Scientist: The target is a bacterial DUF1844 domain-containing protein, possibly just one domain of it. The site spans several helices and neighbouring loops, and the binder is a nanobody.

Target sequence: MEEKERREELPPVNFSMFVLSLNTSALVHLGELPDPHTQEKKKNLPLAKQTIDILDMLKEKTRGNLTREEEKLLDSILYELRMIFLRVSGQ

Starting nanobody: QVQLQESGGGLVQPGGSLRLSCAASGFTSSNYFLSWVRQAPGEGREWVSSIYLRFGLTYYADSVKGRFTIARDNVKNTLYLLMDSLKSDDTAVYYCARLLLFGLSYEFDYWGQGTQVTVSS

Predicted starting complex, target first:
Amino acid sequence: MEEKERREELPPVNFSMFVLSLNTSALVHLGELPDPHTQEKKKNLPLAKQTIDILDMLKEKTRGNLTREEEKLLDSILYELRMIFLRVSGQ
Amino acid sequence: QVQLQESGGGLVQPGGSLRLSCAASGFTSSNYFLSWVRQAPGEGREWVSSIYLRFGLTYYADSVKGRFTIARDNVKNTLYLLMDSLKSDDTAVYYCARLLLFGLSYEFDYWGQGTQVTVSS
């Protein structure tokens, strides 16, 4: 029997990957990206806001516990999503 | 129309170096990963490296960390994999693929045709 190294078809999960998945979901709900399954752009601002609020909660819950790279990523994501939300919502 | 096309594969001796390229076209956003995935003969696919285009974040499988470097040229929409210190275990077809993270799902949804890398003495 050939013993293989543990081969991963997908990248391992980490905090940055998790917040990037939420960023994608928010962008889809903001109508900035097509839904990957339907390929249609459709705004759902309540879900966009909820996703942004989840990211904001993660920032608070992880305060003092993120690497510098993780913190910069989360801050950049939140800033950009909020700017897009304001633009899309007319505020 | 999304298209990915790999090039730069070839025969190389152990300890040698090689640079793979992936020309990417038809993408309308930078909010995704471009990735290298390889498949050795008779093996399943193995994720090698990814870069998240919007933020330039890079990730590497443990088996290649320190030897391979993923990079991109934003002007030409070209992804590179710089491979150093090549070993026979690196012999595989190397694919360029887009990794989309959505709803906690990870999916490679676009693939190139692959380029052969052979490390042989």
């Amino acid at each position: 029997m050939e013993e293989k190294e543990r081969r991963e078809e997908l990248p391992p999960v980490n905090f940055s990957m998790f917040v990037l998945s939420l960023n994608t979901s928010a962008l889809v709900h903001l109508g900035e990206l097509p839904d990957p399954h339907t390929q249609e752009k459709k705004k759902n601002l309540p879900l966009a806001k909820q996703t942004i609020d989840i990211l904001d909660m993660l920032k608070e819950k992880t305060r003092g516990n993120l690497t510098r790279e993780e913190e910069k990523l989360l801050d950049s994501i939140l800033y950009e999503l909020r700017m897009i939300f304001l633009r899309v919502s007319g505020q | 129309q999304v298209q990915l096309q790999e090039s730069g594969g070839g025969l190389v001796q152990p300890g040698g170096s090689l640079r793979l390229s992936c020309a990417a076209s038809g993408f309308t956003s930078s909010n995704y990963f471009l990735s290298w995935v390889r498949q050795a003969p008779g093996e399943g696919r193995e994720w090698v490296s990814s870069i998240y285009l919007r933020f330039g974040l890079t990730y590497y499988a443990d088996s290649v960390k320190g030897r391979f470097t993923i990079a991109r040229d934003n002007v030409k929409n070209t992804l590179y994999l710089l491979m150093d210190s090549l070993k026979s275990d690196d012999t595989a077809v190397y694919y360029c693929a887009r990794l989309l993270l959505f709803g906690l799902s990870y999916e490679f949804d676009y693939w190139g045709q692959g380029t052969q890398v052979t490390v042989s003495s």

Colleague: The interfaces are generated by a model and the effects on binding are predicted from them, so neither is measured. Numbering is sequential along each chain, without an antibody scheme.

Scientist: The first mutant has Y106F and F108Y in CDR3. Both original rings touch target Leu10, and binder Tyr106 also meets target Val13. What happens?

Colleague: It ranks higher and becomes the incumbent, the design that later mutants build on and are compared with. Phe106 adds target Pro11 and Met17, while Tyr108 hydrogen-bonds to the target's Glu9 backbone. The hydroxyl may be more useful there than among greasy side chains, though neither replacement is isolated.

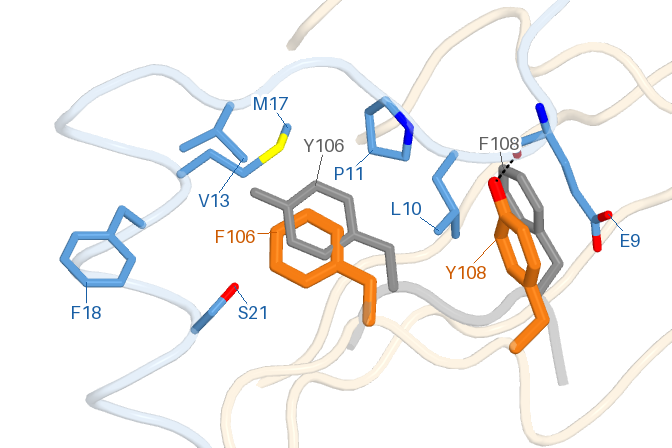
Y106F and F108Y near target Glu9, Leu10, Pro11 and Met17, with old side chains gray, new ones orange and target residues blue. Dashes in these pictures mark polar contacts in a single prediction; some don't hold up in repeat predictions, and the text doesn't count them.

Scientist: What about S105K with E107Y? In CDR3, Ser105 has no stable partner and Glu107 grazes target His37.

Colleague: Predicted affinity increases, and both are kept. Tyr107 lies against target Pro36 and His37, hydrogen-bonding to the histidine, while Lys105 finds no steady contact. The ring is the likelier contributor, but the whole pose also shifts.

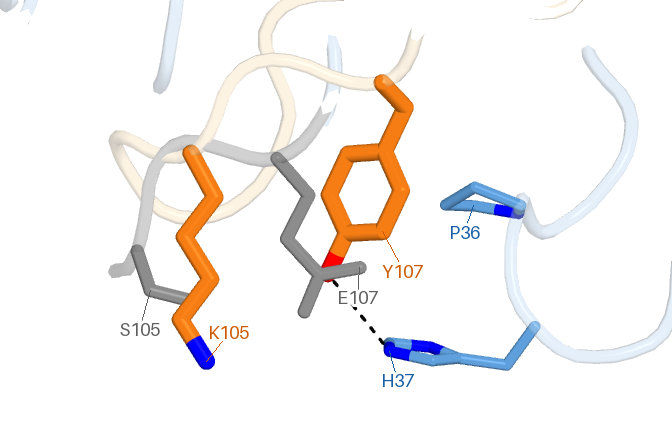
E107Y and S105K, with target Pro36 and His37.

Scientist: Binder Leu99 now has no lasting contact with the target. How does L99A fare?

Colleague: It comes out ahead in the prediction and carries forward. Ala99 has no partner either, but binder Asn31 gains target Leu33 and binder Leu104 gains target Met17. Perhaps the smaller residue lets the loops settle differently.

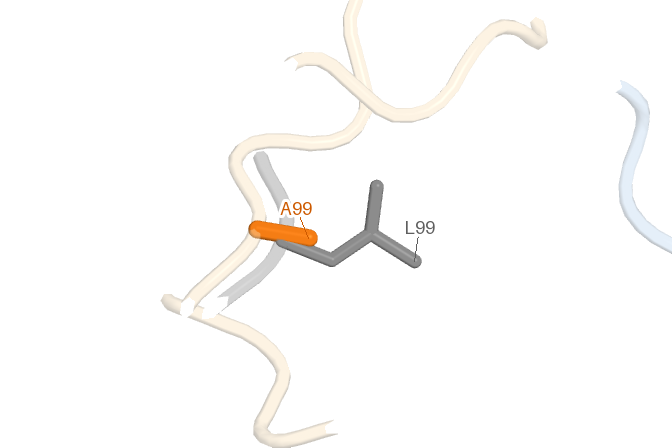
L99A, with no target residue close enough to draw.

Scientist: And F55K with K105N? Phe55 in CDR2 rests on target Leu20, Leu73, Ser76 and Ile77, while Lys105 brushes target Glu9 and Pro11.

Colleague: That mutant ranks lower. Lys55 makes a salt bridge to target Glu80 and a hydrogen bond to Ser76, but loses Leu20 and Ile77. Asn105 only skims target Leu10. The polar bonds probably cannot repay the lost hydrophobic packing.

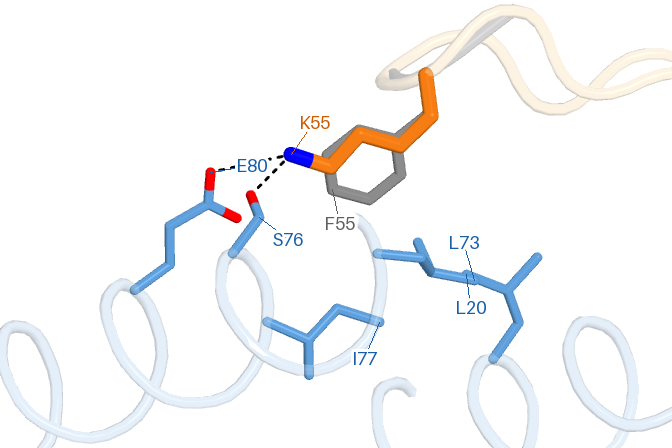
F55K beside target Leu20, Leu73, Ser76, Ile77 and Glu80.

Scientist: Suppose that same ring, on the same patch, undergoes F55Y alone?

Colleague: The ranking is essentially unchanged, so the incumbent stays. Tyr55 preserves the packing and hydrogen-bonds to target Glu80. That bond may only offset the cost of taking water away from the polar groups.

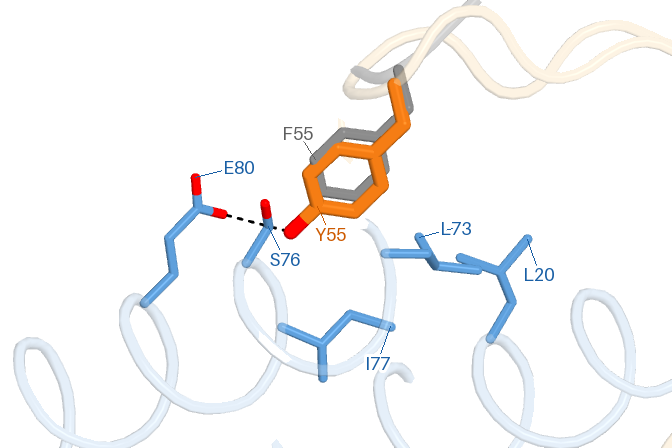
F55Y beside target Leu20, Leu73, Ser76, Ile77 and Glu80.

Scientist: Take Y59L with Y107W. Tyr59 in CDR2 touches target Pro12 and Met17 and hydrogen-bonds to Ser16. Tyr107 holds target Pro36 and His37.

Colleague: It comes out about level and is not kept. Leu59 retains target Met17, and Trp107 still covers Pro36 and His37. Both hydrogen bonds disappear, but new ones from the CDR3 backbone to target Ser21 may compensate.

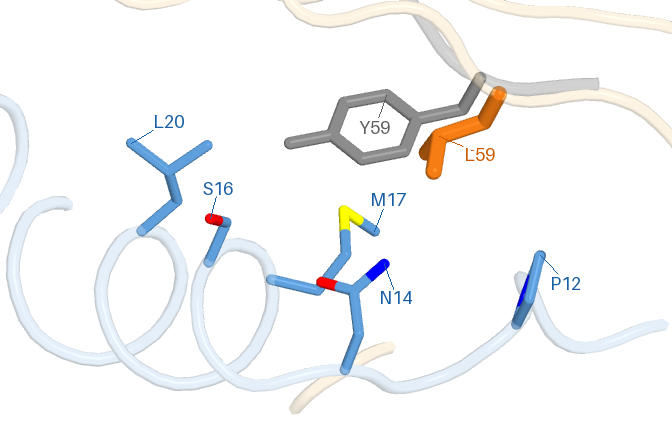
Y59L near target Pro12, Ser16 and Met17.

Scientist: What if that tyrosine instead undergoes Y59F, together with Y32G? Tyr32 in CDR1 leans on target Leu33.

Colleague: Predicted affinity decreases sharply. Phe59 touches target Ser16, Met17 and Leu20, but Gly32 loses Leu33, and binder Leu100 leaves target Thr24 and Pro36. Since position 59 tolerates leucine, I suspect the glycine, which removes a ring and may loosen the loops.

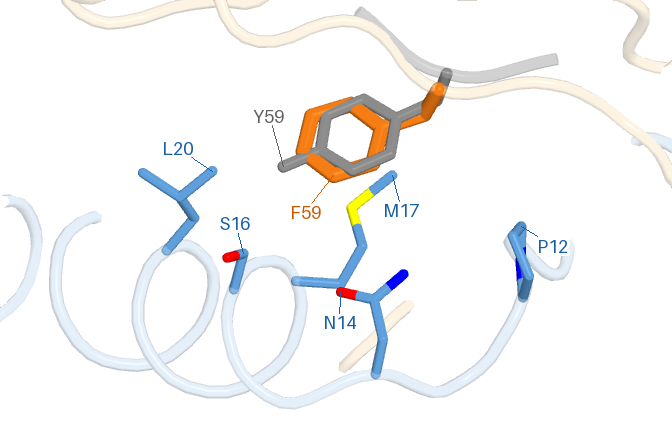
Y59F near target Ser16, Met17 and Leu20.

Scientist: How about Y52A with F106I? Tyr52 in CDR2 contacts target Leu20 and hydrogen-bonds to Asn23, and Phe106 sits on target Pro11.

Colleague: It underperforms in silico. Ala52 scarcely reaches target Leu20, and Ile106 only grazes Pro11. Either smaller side chain could be leaving a gap.

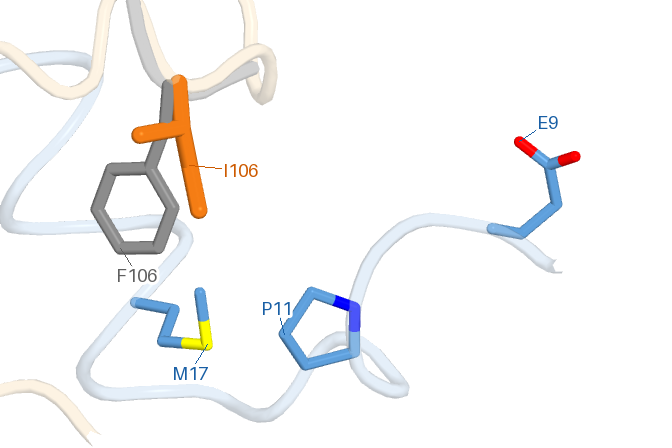
F106I near target Glu9, Pro11 and Met17.

Scientist: Now Y59L returns, with G103Q. Binder Tyr59 still has target Pro12, Ser16 and Met17, while Gly103 in CDR3 just reaches target Ser21.

Colleague: There is no appreciable change in rank, and the incumbent remains. Leu59 again keeps only target Met17, while the backbones of binder Gln103 and Leu104 bond to target Ser21. Those bonds also appear in the other Y59L mutant, so they seem not to need glutamine.

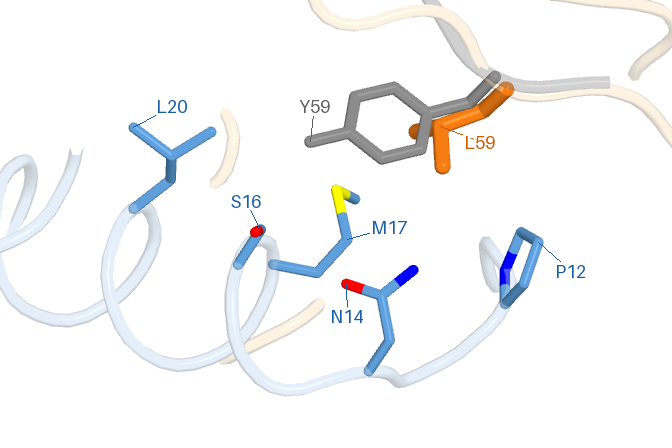
Y59L with target Pro12, Ser16 and Met17.

Scientist: Ser30 in CDR1 has no steady target partner. What does S30D do?

Colleague: Predicted affinity stays about the same, and serine remains. Asp30 makes no stable contact either, so its charge presumably has little to act on.

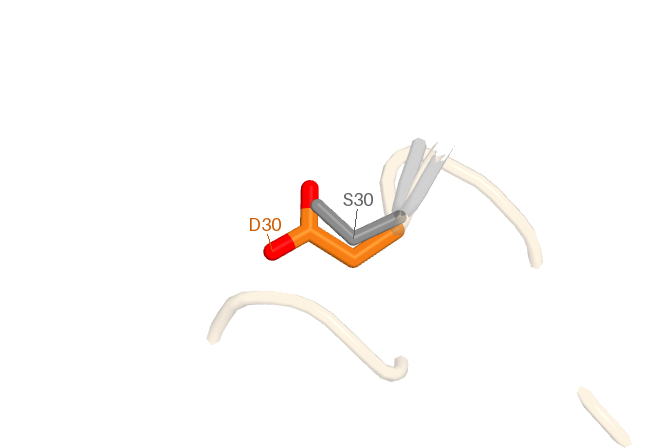
S30D, with no target residue near enough to show.

Scientist: And Y52L alone, replacing the tyrosine that meets target Leu20 and Asn23?

Colleague: It ranks worse. Leu52 keeps target Leu20 but cannot hydrogen-bond to Asn23. Binder Tyr59 also loses its bond to target Ser16, and binder Leu100 loses packing. With the alanine mutant, this suggests that tyrosine's shape or hydroxyl supports the surrounding interface.

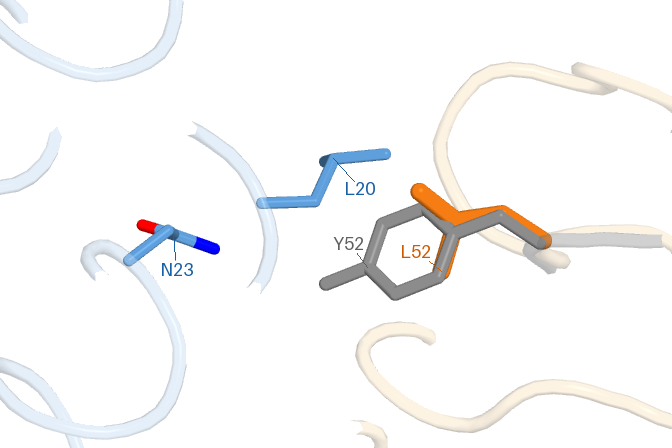
Y52L beside target Leu20 and Asn23.

Scientist: What about S30D, at that unengaged serine, plus R54K? Arg54 in CDR2 lies against target Glu80 and forms a salt bridge with it.

Colleague: The prediction is roughly a tie, so neither is adopted. Asp30 stays unpartnered and Lys54 preserves the salt bridge. Either positive side chain appears adequate.

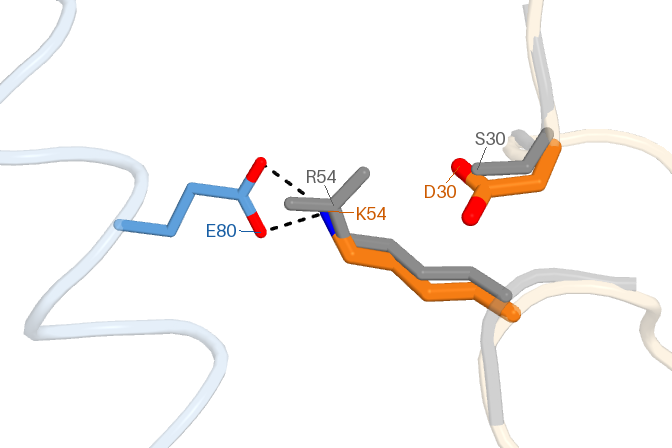
R54K and S30D, with target Glu80.

Scientist: Consider N31Y with F55Y. Asn31 in CDR1 touches target Leu27 and Leu33, and Phe55 covers the patch around target Leu20 and Leu73.

Colleague: This mutant outperforms the incumbent in silico and takes its place. Tyr31 meets the same leucines as the asparagine, while Tyr55 bonds to target Glu80 and gives up Ile77. Because F55Y alone is neutral, Tyr31 probably drives the gain by covering the leucines better, although the two may cooperate.

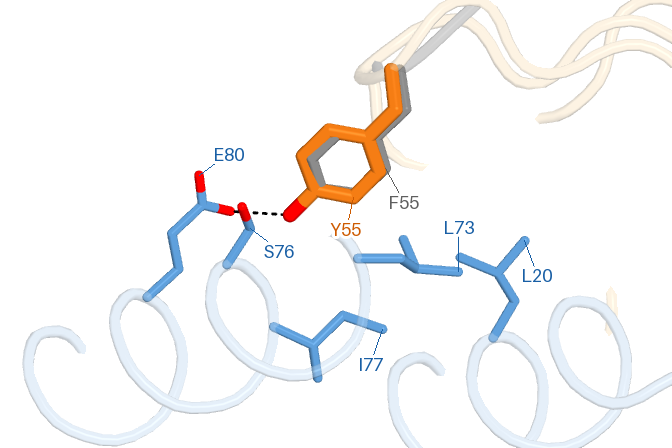
F55Y among target Leu20, Leu73, Ser76, Ile77 and Glu80.

Scientist: How do Y32M and K105H fare? Binder Tyr32 rests on target Leu33, and binder Lys105 now has a salt bridge to target Glu9.

Colleague: They come out behind in the prediction. Met32 hardly reaches target Leu33, and His105 touches target Leu10 instead of pairing with Glu9. Histidine is mostly uncharged at neutral pH, so the lost charge, the lost ring or both could be responsible.

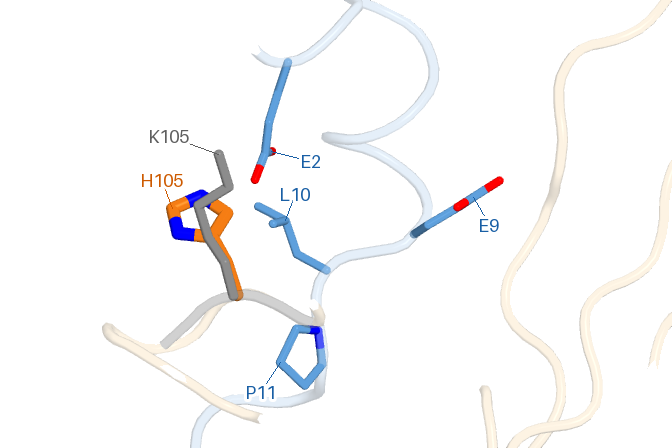
K105H near target Glu9, Leu10 and Pro11.

Scientist: And Y31R with L101S? Tyr31 covers target Leu27 and Leu33. Leu101 in CDR3 touches target Pro11, Met17, Leu20 and Ser21, and its backbone bonds to Thr24.

Colleague: It ranks about equally, leaving the incumbent in place. Ser101 retains only target Ser21 and the backbone bond. Arg31 keeps both leucines and adds a salt bridge to target Glu80, so a gain there may be masking a loss at 101.

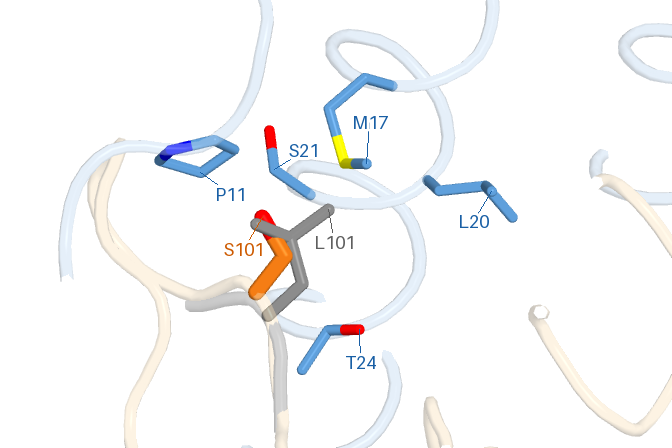
L101S among target Pro11, Met17, Leu20, Ser21 and Thr24.

Scientist: What if that leucine undergoes L101V, alongside F106Y? Binder Phe106 now touches target Glu9 and Pro11, with a backbone-to-backbone bond to Glu9.

Colleague: Predicted affinity decreases. Val101 loses target Leu20, Tyr106 keeps its contacts and adds Leu10, and binder Leu100 leaves target Pro36. Valine may fit poorly, or the hydroxyl may be costly to bury. The contacts do not settle which.

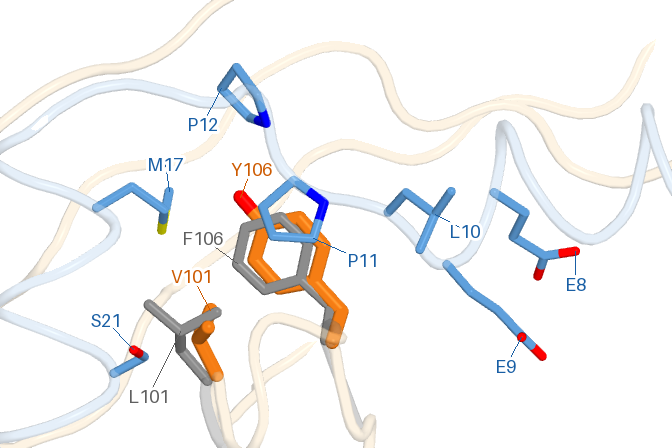
L101V and F106Y near target Glu9, Leu10, Pro11 and Met17.

Scientist: What about F33H with F102L? Phe33 in CDR1 contacts target Met17, while Phe102 in CDR3 spans target Thr24, Ser25, Val28, Pro36 and His37.

Colleague: The pair ranks lower. His33 merely brushes target Leu20, and Leu102 loses target Val28 and His37. Framework contacts with target Glu8 also vanish. Both phenylalanines plausibly fill space that their replacements cover less well, but their effects are not separated.

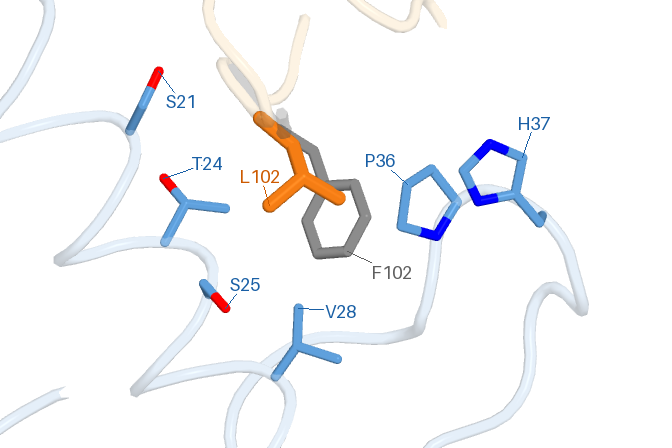
F102L near target Thr24, Ser25, Val28, Pro36 and His37.

Scientist: Which design is best overall?

Colleague: The one carrying N31Y, F55Y, L99A, S105K, Y106F, E107Y and F108Y. It ranks far higher than the start, and its interface is confidently predicted.

Its sequence is: QVQLQESGGGLVQPGGSLRLSCAASGFTSSYYFLSWVRQAPGEGREWVSSIYLRYGLTYYADSVKGRFTIARDNVKNTLYLLMDSLKSDDTAVYYCARALLFGLKFYYDYWGQGTQVTVSS

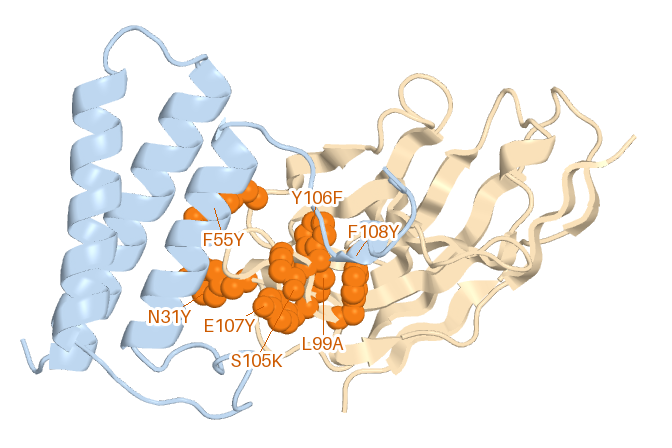
The whole final complex, with the target pale blue, the binder pale orange and side chains that differ from the start as orange spheres.

Scientist: So what does this target want from a binder?

Colleague: The predictions favor aromatic cover over its hydrophobic patches. That means binder tyrosines at 31 and 32 around target Leu27 and Leu33, tyrosine at 52 on target Leu20, and phenylalanine or tyrosine at 55 by target Leu73. They also favor binder Phe33 on target Met17, Phe106 on target Pro11, and rings at 102 and 107 against target Pro36 and His37, with a small residue at 99.

Around that core, the favored design answers the target's acidic residues: arginine or lysine at 54 for Glu80, lysine at 105 for Glu9, and tyrosine at 108 for the Glu8 backbone. Binder positions 30, 59 and 103 appear more tolerant.

The predictions argue against shrinking the central rings, especially to glycine at 32, and against trading the packing at 55 for a salt bridge. Many of these preferences come from paired replacements, so the clearest individual evidence is for alanine at 99 and tyrosine at 52.